The target is a sensor histidine kinase from Acidisarcina polymorpha.

Target sequence: MLQNAITKTGSLTARSFPNVPRNDPAPESLIAVGRMVAFISHDLRQPLSAILANAEFLSRSDLSEVQRFAYYQEIRRDIYRINELIGYLLECSKGR

Starting binder: SAAAAKAALADAMSELRQVRSGLDEVADILSEIVEALEDADDDDDDDVEEDLEKNRRIMSRLESITDTFDEVLAILDDLIN

A model of the two together, with the target as the first chain:
């Protein structure tokens, strides 16, 4: 991996980082993870807002079958997008 | 510094927790829809049964996403603590 130090300039075992060290992860690793979390959290807002809106519309009783089908399709698309984003974040948080 | 990096990560995680709470809101709405459809299901209405299947499938996926979300939050909390 790129940095082998336990401290900022340490020199220790080269785990194939970024495997998760339990002690004190390097600050640059934490910064990279934080930026990823911020990006993913921002990108999650749009599909989440869309699902909330579409689910609210589905709870109404005045929809046609075509409208209901369209709202279900939108919700499925947004669920798939959220699954992709959170799956990517999961892999990154495991230190890959 | 490590303390500053952990604080920045904690701030980013606050946004992720807001999204997590939104997933609970979606689940509540879908559960109400399922309850209404179950009350309307008289065995002979194929359209109601079709809608029930769609909602239950979406809720199952939502539960899986929520479990993954909670796993991510737990892993990230360990980095801070």
């Amino acid at each position: 991996m790129l940095q082998n130090a336990i401290t900022k300039t340490g020199s220790l075992t080269a785990r194939s980082f970024p495997n998760v060290p339990r002690n004190d992860p390097a600050p640059e690793s934490l910064i990279a993870v934080g930026r990823m979390v911020a990006f993913i959290s921002h990108d999650l807002r749009q599909p989440l807002s869309a699902i909330l809106a579409n689910a609210e519309f589905l709870s109404r009783s005045d929809l046609s079958e075509v409208q209901r089908f369209a709202y279900y399709q939108e919700i499925r698309r947004d669920i798939y997008r959220i699954n992709e984003l959170i799956g990517y974040l999961l892999e990154c948080s495991k230190g890959r | 510094s490590a303390a500053a990096a952990k604080a920045a990560l904690a701030d980013a995680m606050s946004e992720l927790r807001q999204v997590r709470s939104g997933l609970d809101e979606v689940a509540d709405i879908l559960s109400e829809i399922v309850e209404a459809l179950e009350d309307a299901d008289d065995d002979d209405d194929d359209d109601v049964e079709e809608d029930l299947e769609k909602n239950r499938r979406i809720m199952s996926r939502l539960e899986s996403i929520t479990d993954t979300f909670d796993e991510v939050l737990a892993i990230l909390d360990d980095l801070i603590n």

All structures here are computer models of target and binder together, so every outcome is a prediction rather than a measurement.

Q: What does the binder mutation E15Q do?

A: It brings a large predicted loss. E15, in helix 1, only grazes target S41 and R45, yet with glutamine the binder cannot be placed reliably. Its negative charge near R45 may matter. The starting binder remains the best design so far.

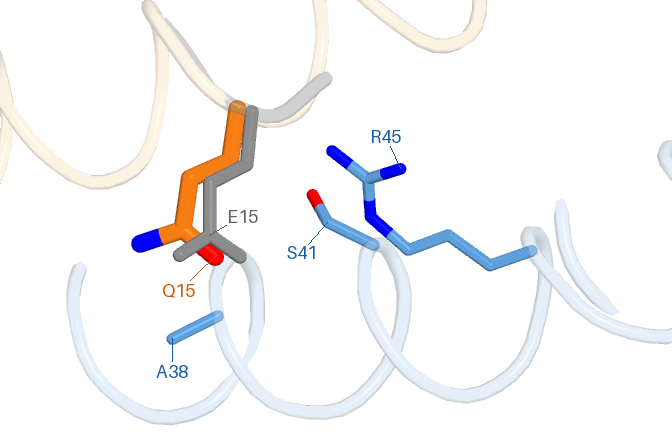
E15Q near target A38, S41 and R45, with the old side chain gray, the new one orange and target residues blue. In every panel, a dashed line is a polar contact in that particular model; only those that persist from model to model count as bonds in the text.

Q: How do A12M and V19M fare together?

A: Predicted binding is greatly reduced, and both are dropped. In helix 1, A12 rests against target V37 and A38, and V19 against target L44 and L48. With methionines the binding mode becomes uncertain, and either mutation could be responsible.

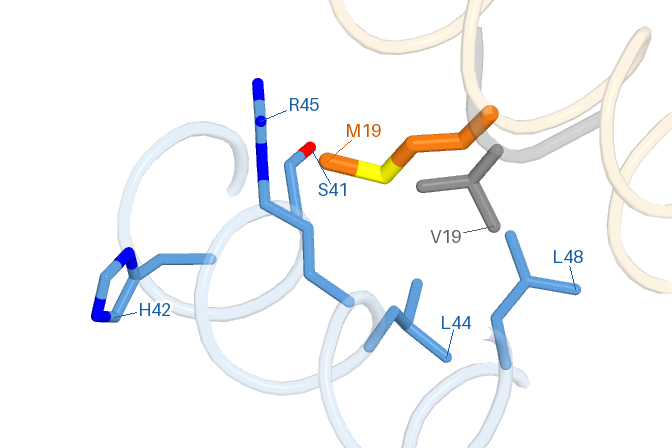
V19M, laid onto the earlier pose, near target L44, R45 and L48.

Q: What happens with V26W?

A: It underperforms in silico and is discarded. V26 in helix 1 meets target I51 and L52, whereas tryptophan lands on target M36, I40, L89 and L90 in a different binding mode. The ring probably does not fit the original site.

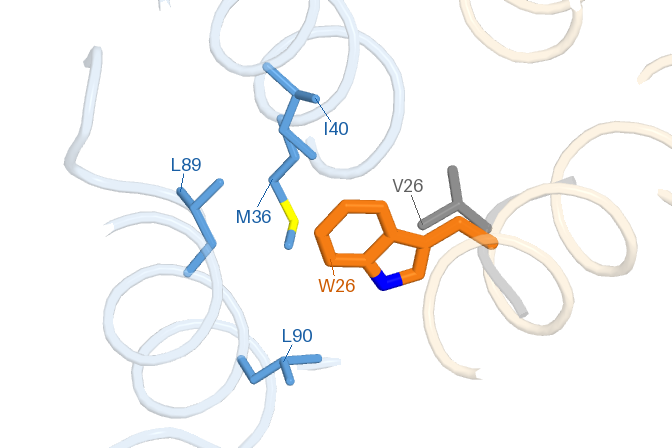
V26W with target M36, I40, L89 and L90, the old binder laid onto the new pose.

Q: What about D51L, in helix 2?

A: It comes out far behind in the prediction, so D51 stays. Aspartate forms a salt bridge with target R68 and touches target Y72, though it lies near the like-charged target E65. Leucine cannot make that bridge, which may be why no dependable complex emerges.

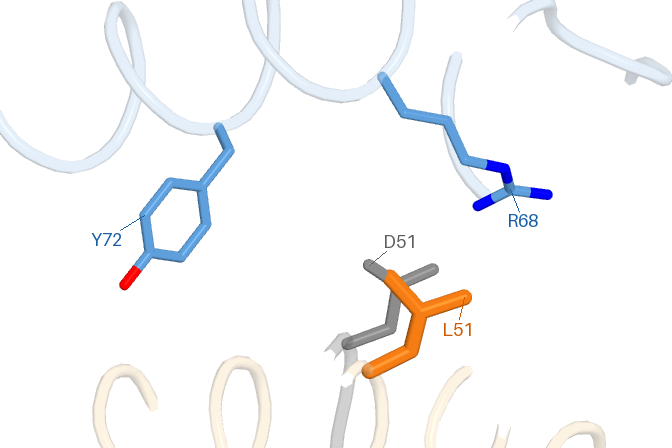
D51L beside target R68 and Y72.

Q: How does F69W affect the design?

A: It is predicted to diminish binding sharply and is set aside. Binder F69, in helix 2, lies against target L44 and I86. Tryptophan leaves the docking unresolved, perhaps because it is too bulky for this hydrophobic spot.

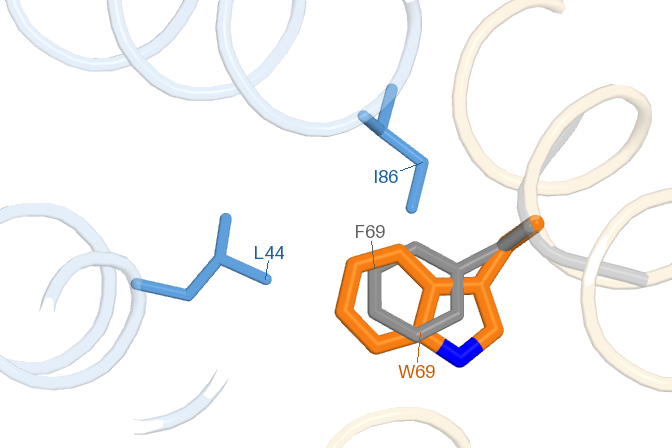
F69W, laid onto the earlier pose, with target L44 and I86.

Q: What follows from L9N with R61M?

A: The pair gives a predicted loss and is not kept. L9 in helix 1 covers target V33 and G34, while R61 in helix 2 leans on target I79. The variant has no trustworthy placement. Polar asparagine may suit its nonpolar surroundings poorly, but neither mutation is tested alone.

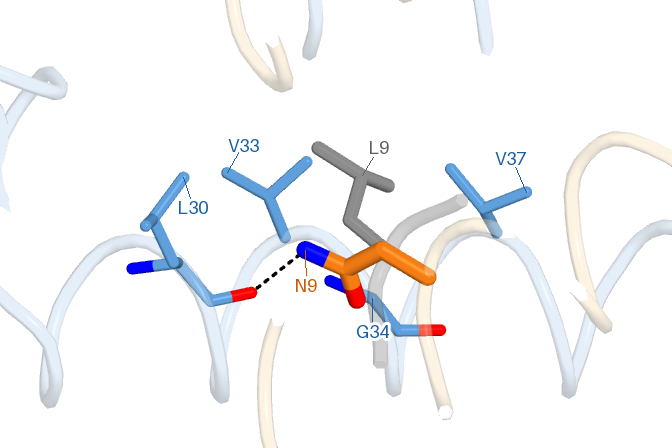
L9N near target L30, V33, G34 and V37.

Q: How does G22N combined with D47W perform?

A: Predicted binding is reduced, so neither is retained. Position 22 in helix 1 stays in light contact, shifting from target L48 and L52 to R45 and L48. In helix 2, W47 lies against target R68, and the like-charge pairings with target E65 disappear. However, binder F69 loses target L44 and binder V72 loses target I86, which may outweigh that relief.

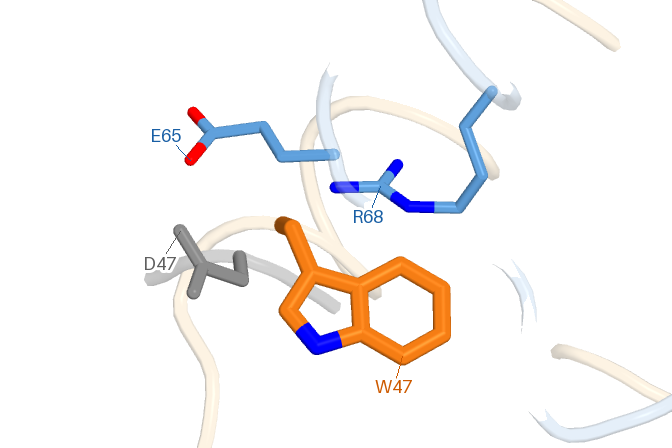
D47W with target E65 and R68.

Q: What does A12V do alone?

A: The predicted loss is large, and alanine stays. Valine at the contact with target V37 and A38 yields no reliable complex. Together with the round containing A12M, this suggests room for only a small side chain.

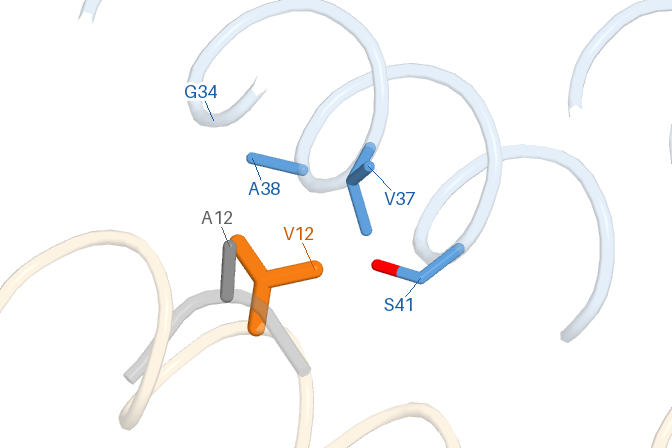
A12V facing target G34, V37, A38 and S41.

Q: And R61E?

A: It is predicted to boost binding and becomes the best design so far. Arginine leaned on target I79, while glutamate forms a salt bridge with target R76. That attraction plausibly explains the gain, even though binder R57 now also lies near R76 and binder L76 loses target V37.

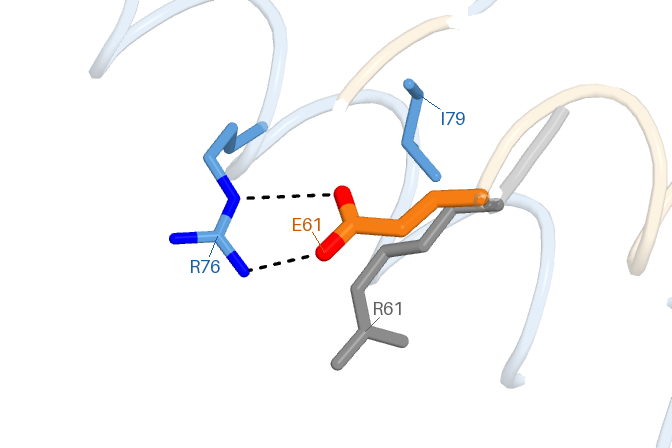
R61E with target R76 and I79.

Q: What comes of adding A5R and K54E?

A: The variant falls far behind in the prediction and is dropped. A5 in helix 1 sits against target P27 and L30, and K54 in helix 2 against target F69 and Y72. The new docking is uncertain. Crowding at position 5 or charge reversal at 54 could be the cause.

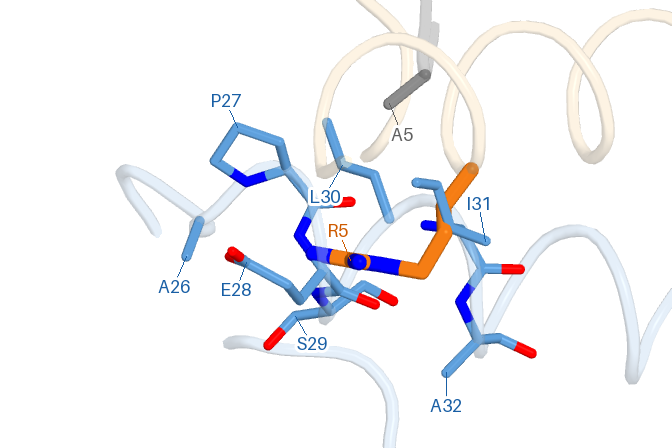
A5R, laid onto the earlier pose, near target P27, L30 and I31.

Q: How do K6P and I33A fare?

A: They greatly underperform in silico, and neither is kept. In helix 1, K6 touches target L30, and I33 covers target L58 and S59. Proline can disrupt a helix and alanine offers less hydrophobic surface, so either might explain why the binder finds no clear position.

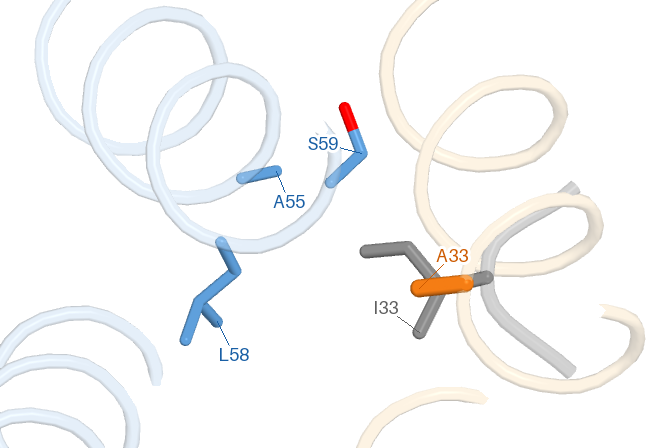
I33A near target A55, L58 and S59.

Q: What is the effect of L30A on the binder?

A: Predicted binding drops steeply, so leucine stays. This helix 1 residue only brushes target A55, yet with alanine the complex is no longer modelled convincingly. The contacts do not explain this, though leucine might support the binder's own fold.

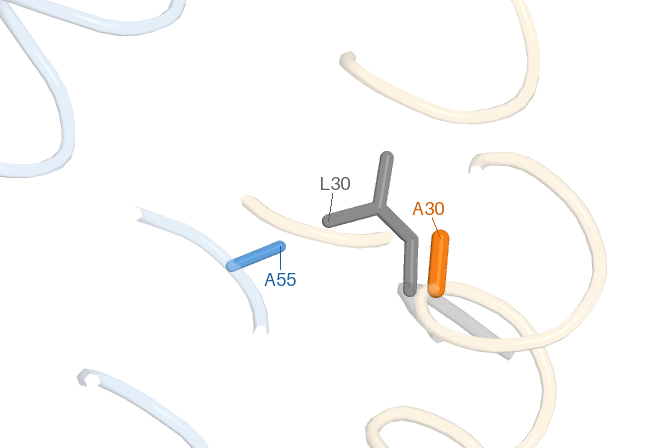
L30A opposite target A55.

Q: What does E15N do?

A: It gives a predicted loss and is discarded. In the best design so far, E15 has a salt bridge with target R45, whereas asparagine only skims target S41 and R45. Contacts elsewhere shift both ways. Both neutral replacements tried here lose ground, suggesting that the charge matters.

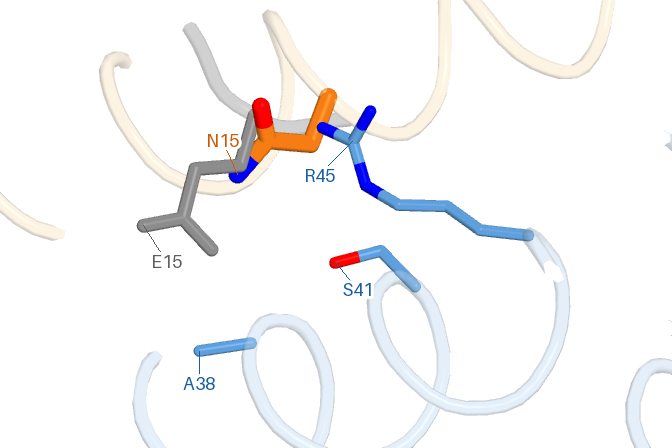
E15N near target A38, S41 and R45.

Q: How does V26M perform?

A: It is predicted to diminish binding greatly, and valine remains. Methionine loses the well-defined arrangement in which V26 meets target I51 and L52. Taken with V26W, this points to a site that prefers a compact side chain.

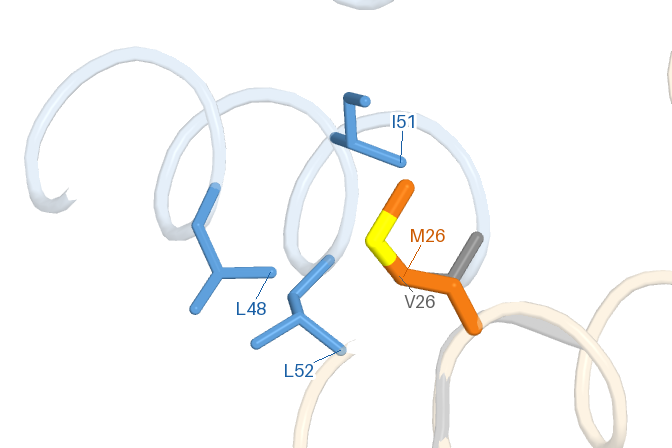
V26M, laid onto the earlier pose, with target L48, I51 and L52.

Q: What about G22A?

A: A large predicted loss rules it out. Glycine makes only faint contact with target L48 and L52, and alanine leaves the binder's placement in doubt. Simple crowding is an incomplete explanation, since the larger asparagine still docked when paired with D47W.

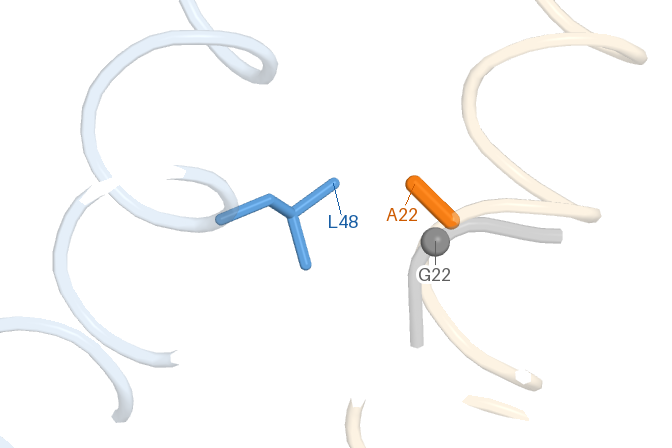
G22A beside target L48.

Q: What happens when A2E, V19F and K54R are combined?

A: The trio outperforms the best design so far in silico and is carried forward. In helix 1, position 2 still just grazes target P27 and L30, while F19 keeps target L44 and L48 and also reaches I82. R54, like lysine, lies along target F69 and Y72. Other contacts come and go. The aromatic ring may fill its hydrophobic patch better, but no mutation can be credited individually.

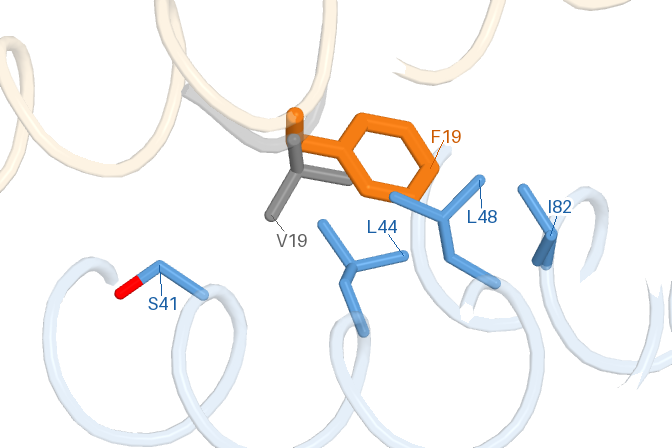
V19F among target S41, L44, L48 and I82.

Q: How does L79K, near the end of helix 2, fare?

A: Predicted binding is improved, and the mutation is kept. Leucine touched target P25, in a loop. Lysine instead rests against target L30 and S93 and hydrogen bonds to the S93 backbone. Its long chain and polar tip probably suit this mixed surface.

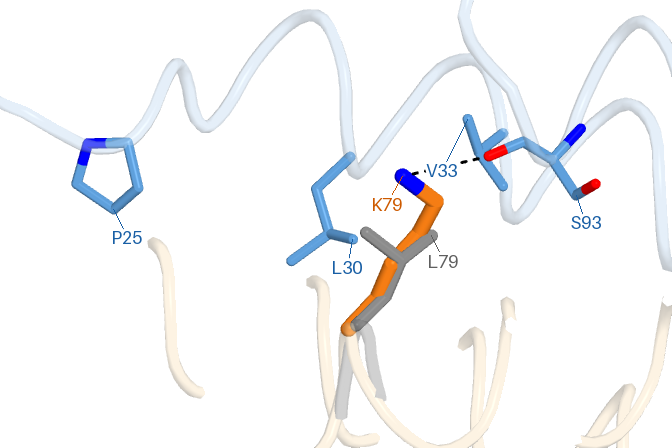
L79K with target P25, L30, V33 and S93.

Q: What do F69V and V72I do together?

A: They come out ahead in the prediction, and both are adopted. Binder F69 contacted target I86 and L89, while valine only brushes I86. I72 keeps the contacts V72 had with target L89 and L90. Binder E61 gains target I79, but binder L16 and D51 lose some packing. The contacts do not clearly explain the gain, although less bulk at 69 would fit the F69W result.

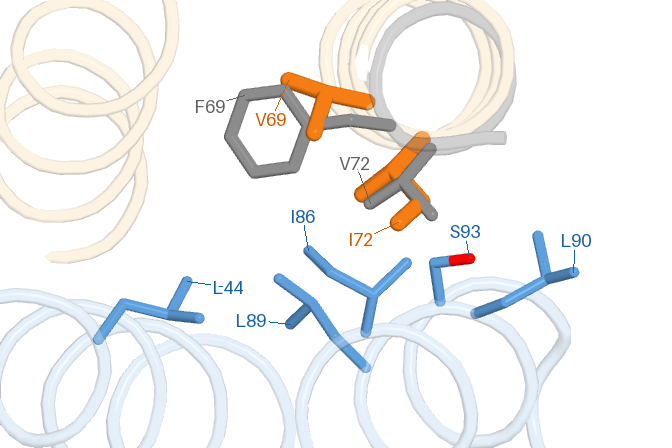
F69V and V72I near target L44, I86, L89, L90 and S93.

Q: What results from I58E, T68F and I80M?

A: Predicted binding is greatly reduced, and all are dropped. The binder docks differently: position 58 moves from target Y72 and I75 to V37, and position 68 from target I86 to L52. Position 80 has no lasting target contact either way. A charge in the hydrophobic contact at 58, or bulk at 68, may displace helix 2.

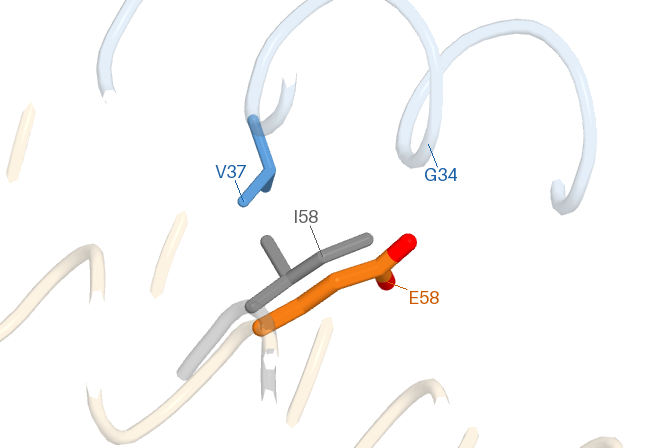
I58E with target G34 and V37, the old binder laid onto the new pose.

The best design overall carries A2E, V19F, K54R, R61E, F69V, V72I and L79K. It far outperforms the starting binder in silico, and its interface is modelled with confidence.

Final binder: SEAAAKAALADAMSELRQFRSGLDEVADILSEIVEALEDADDDDDDDVEEDLERNRRIMSELESITDTVDEILAILDDKIN

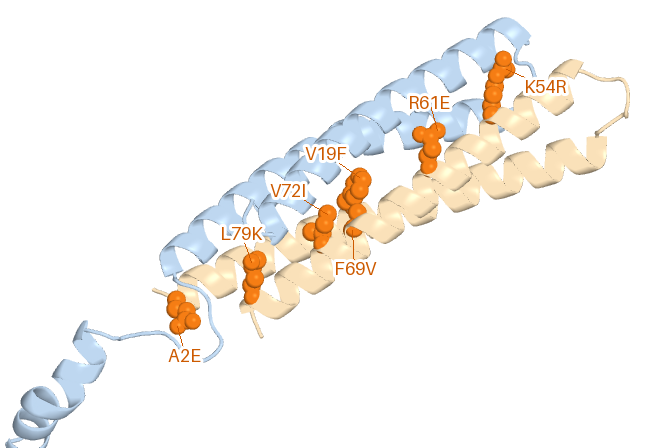
The final complex, with the target pale blue, the binder pale orange and side chains that differ from the start as orange spheres.

The predictions favor two helices covering a long, mostly hydrophobic target surface with closely fitted side chains. In binder helix 1, that means small A12 against target V37 and A38, compact V26 against target I51 and L52, and G22 and L30 left intact. The best design also uses hydrophobic L9, L16 and I33, with aromatic F19 against target L44, L48 and I82. In helix 2, aliphatic I58, I65 and I72 cover the target from Y72 to L90.

Among polar residues, the predictions favor acidic binder E15 and D51 opposite target R45 and R68, and K79 reaching the target S93 backbone. They also favor glutamate at binder position 61, although in the final model it touches target I79 and no longer shows its bridge to R76.

The models argue against enlarging binder positions 12, 22 or 26, placing tryptophan at 69, removing the charge at 15 or 51, or trimming binder L30. Even a residue with little target contact can matter greatly to predicted binding.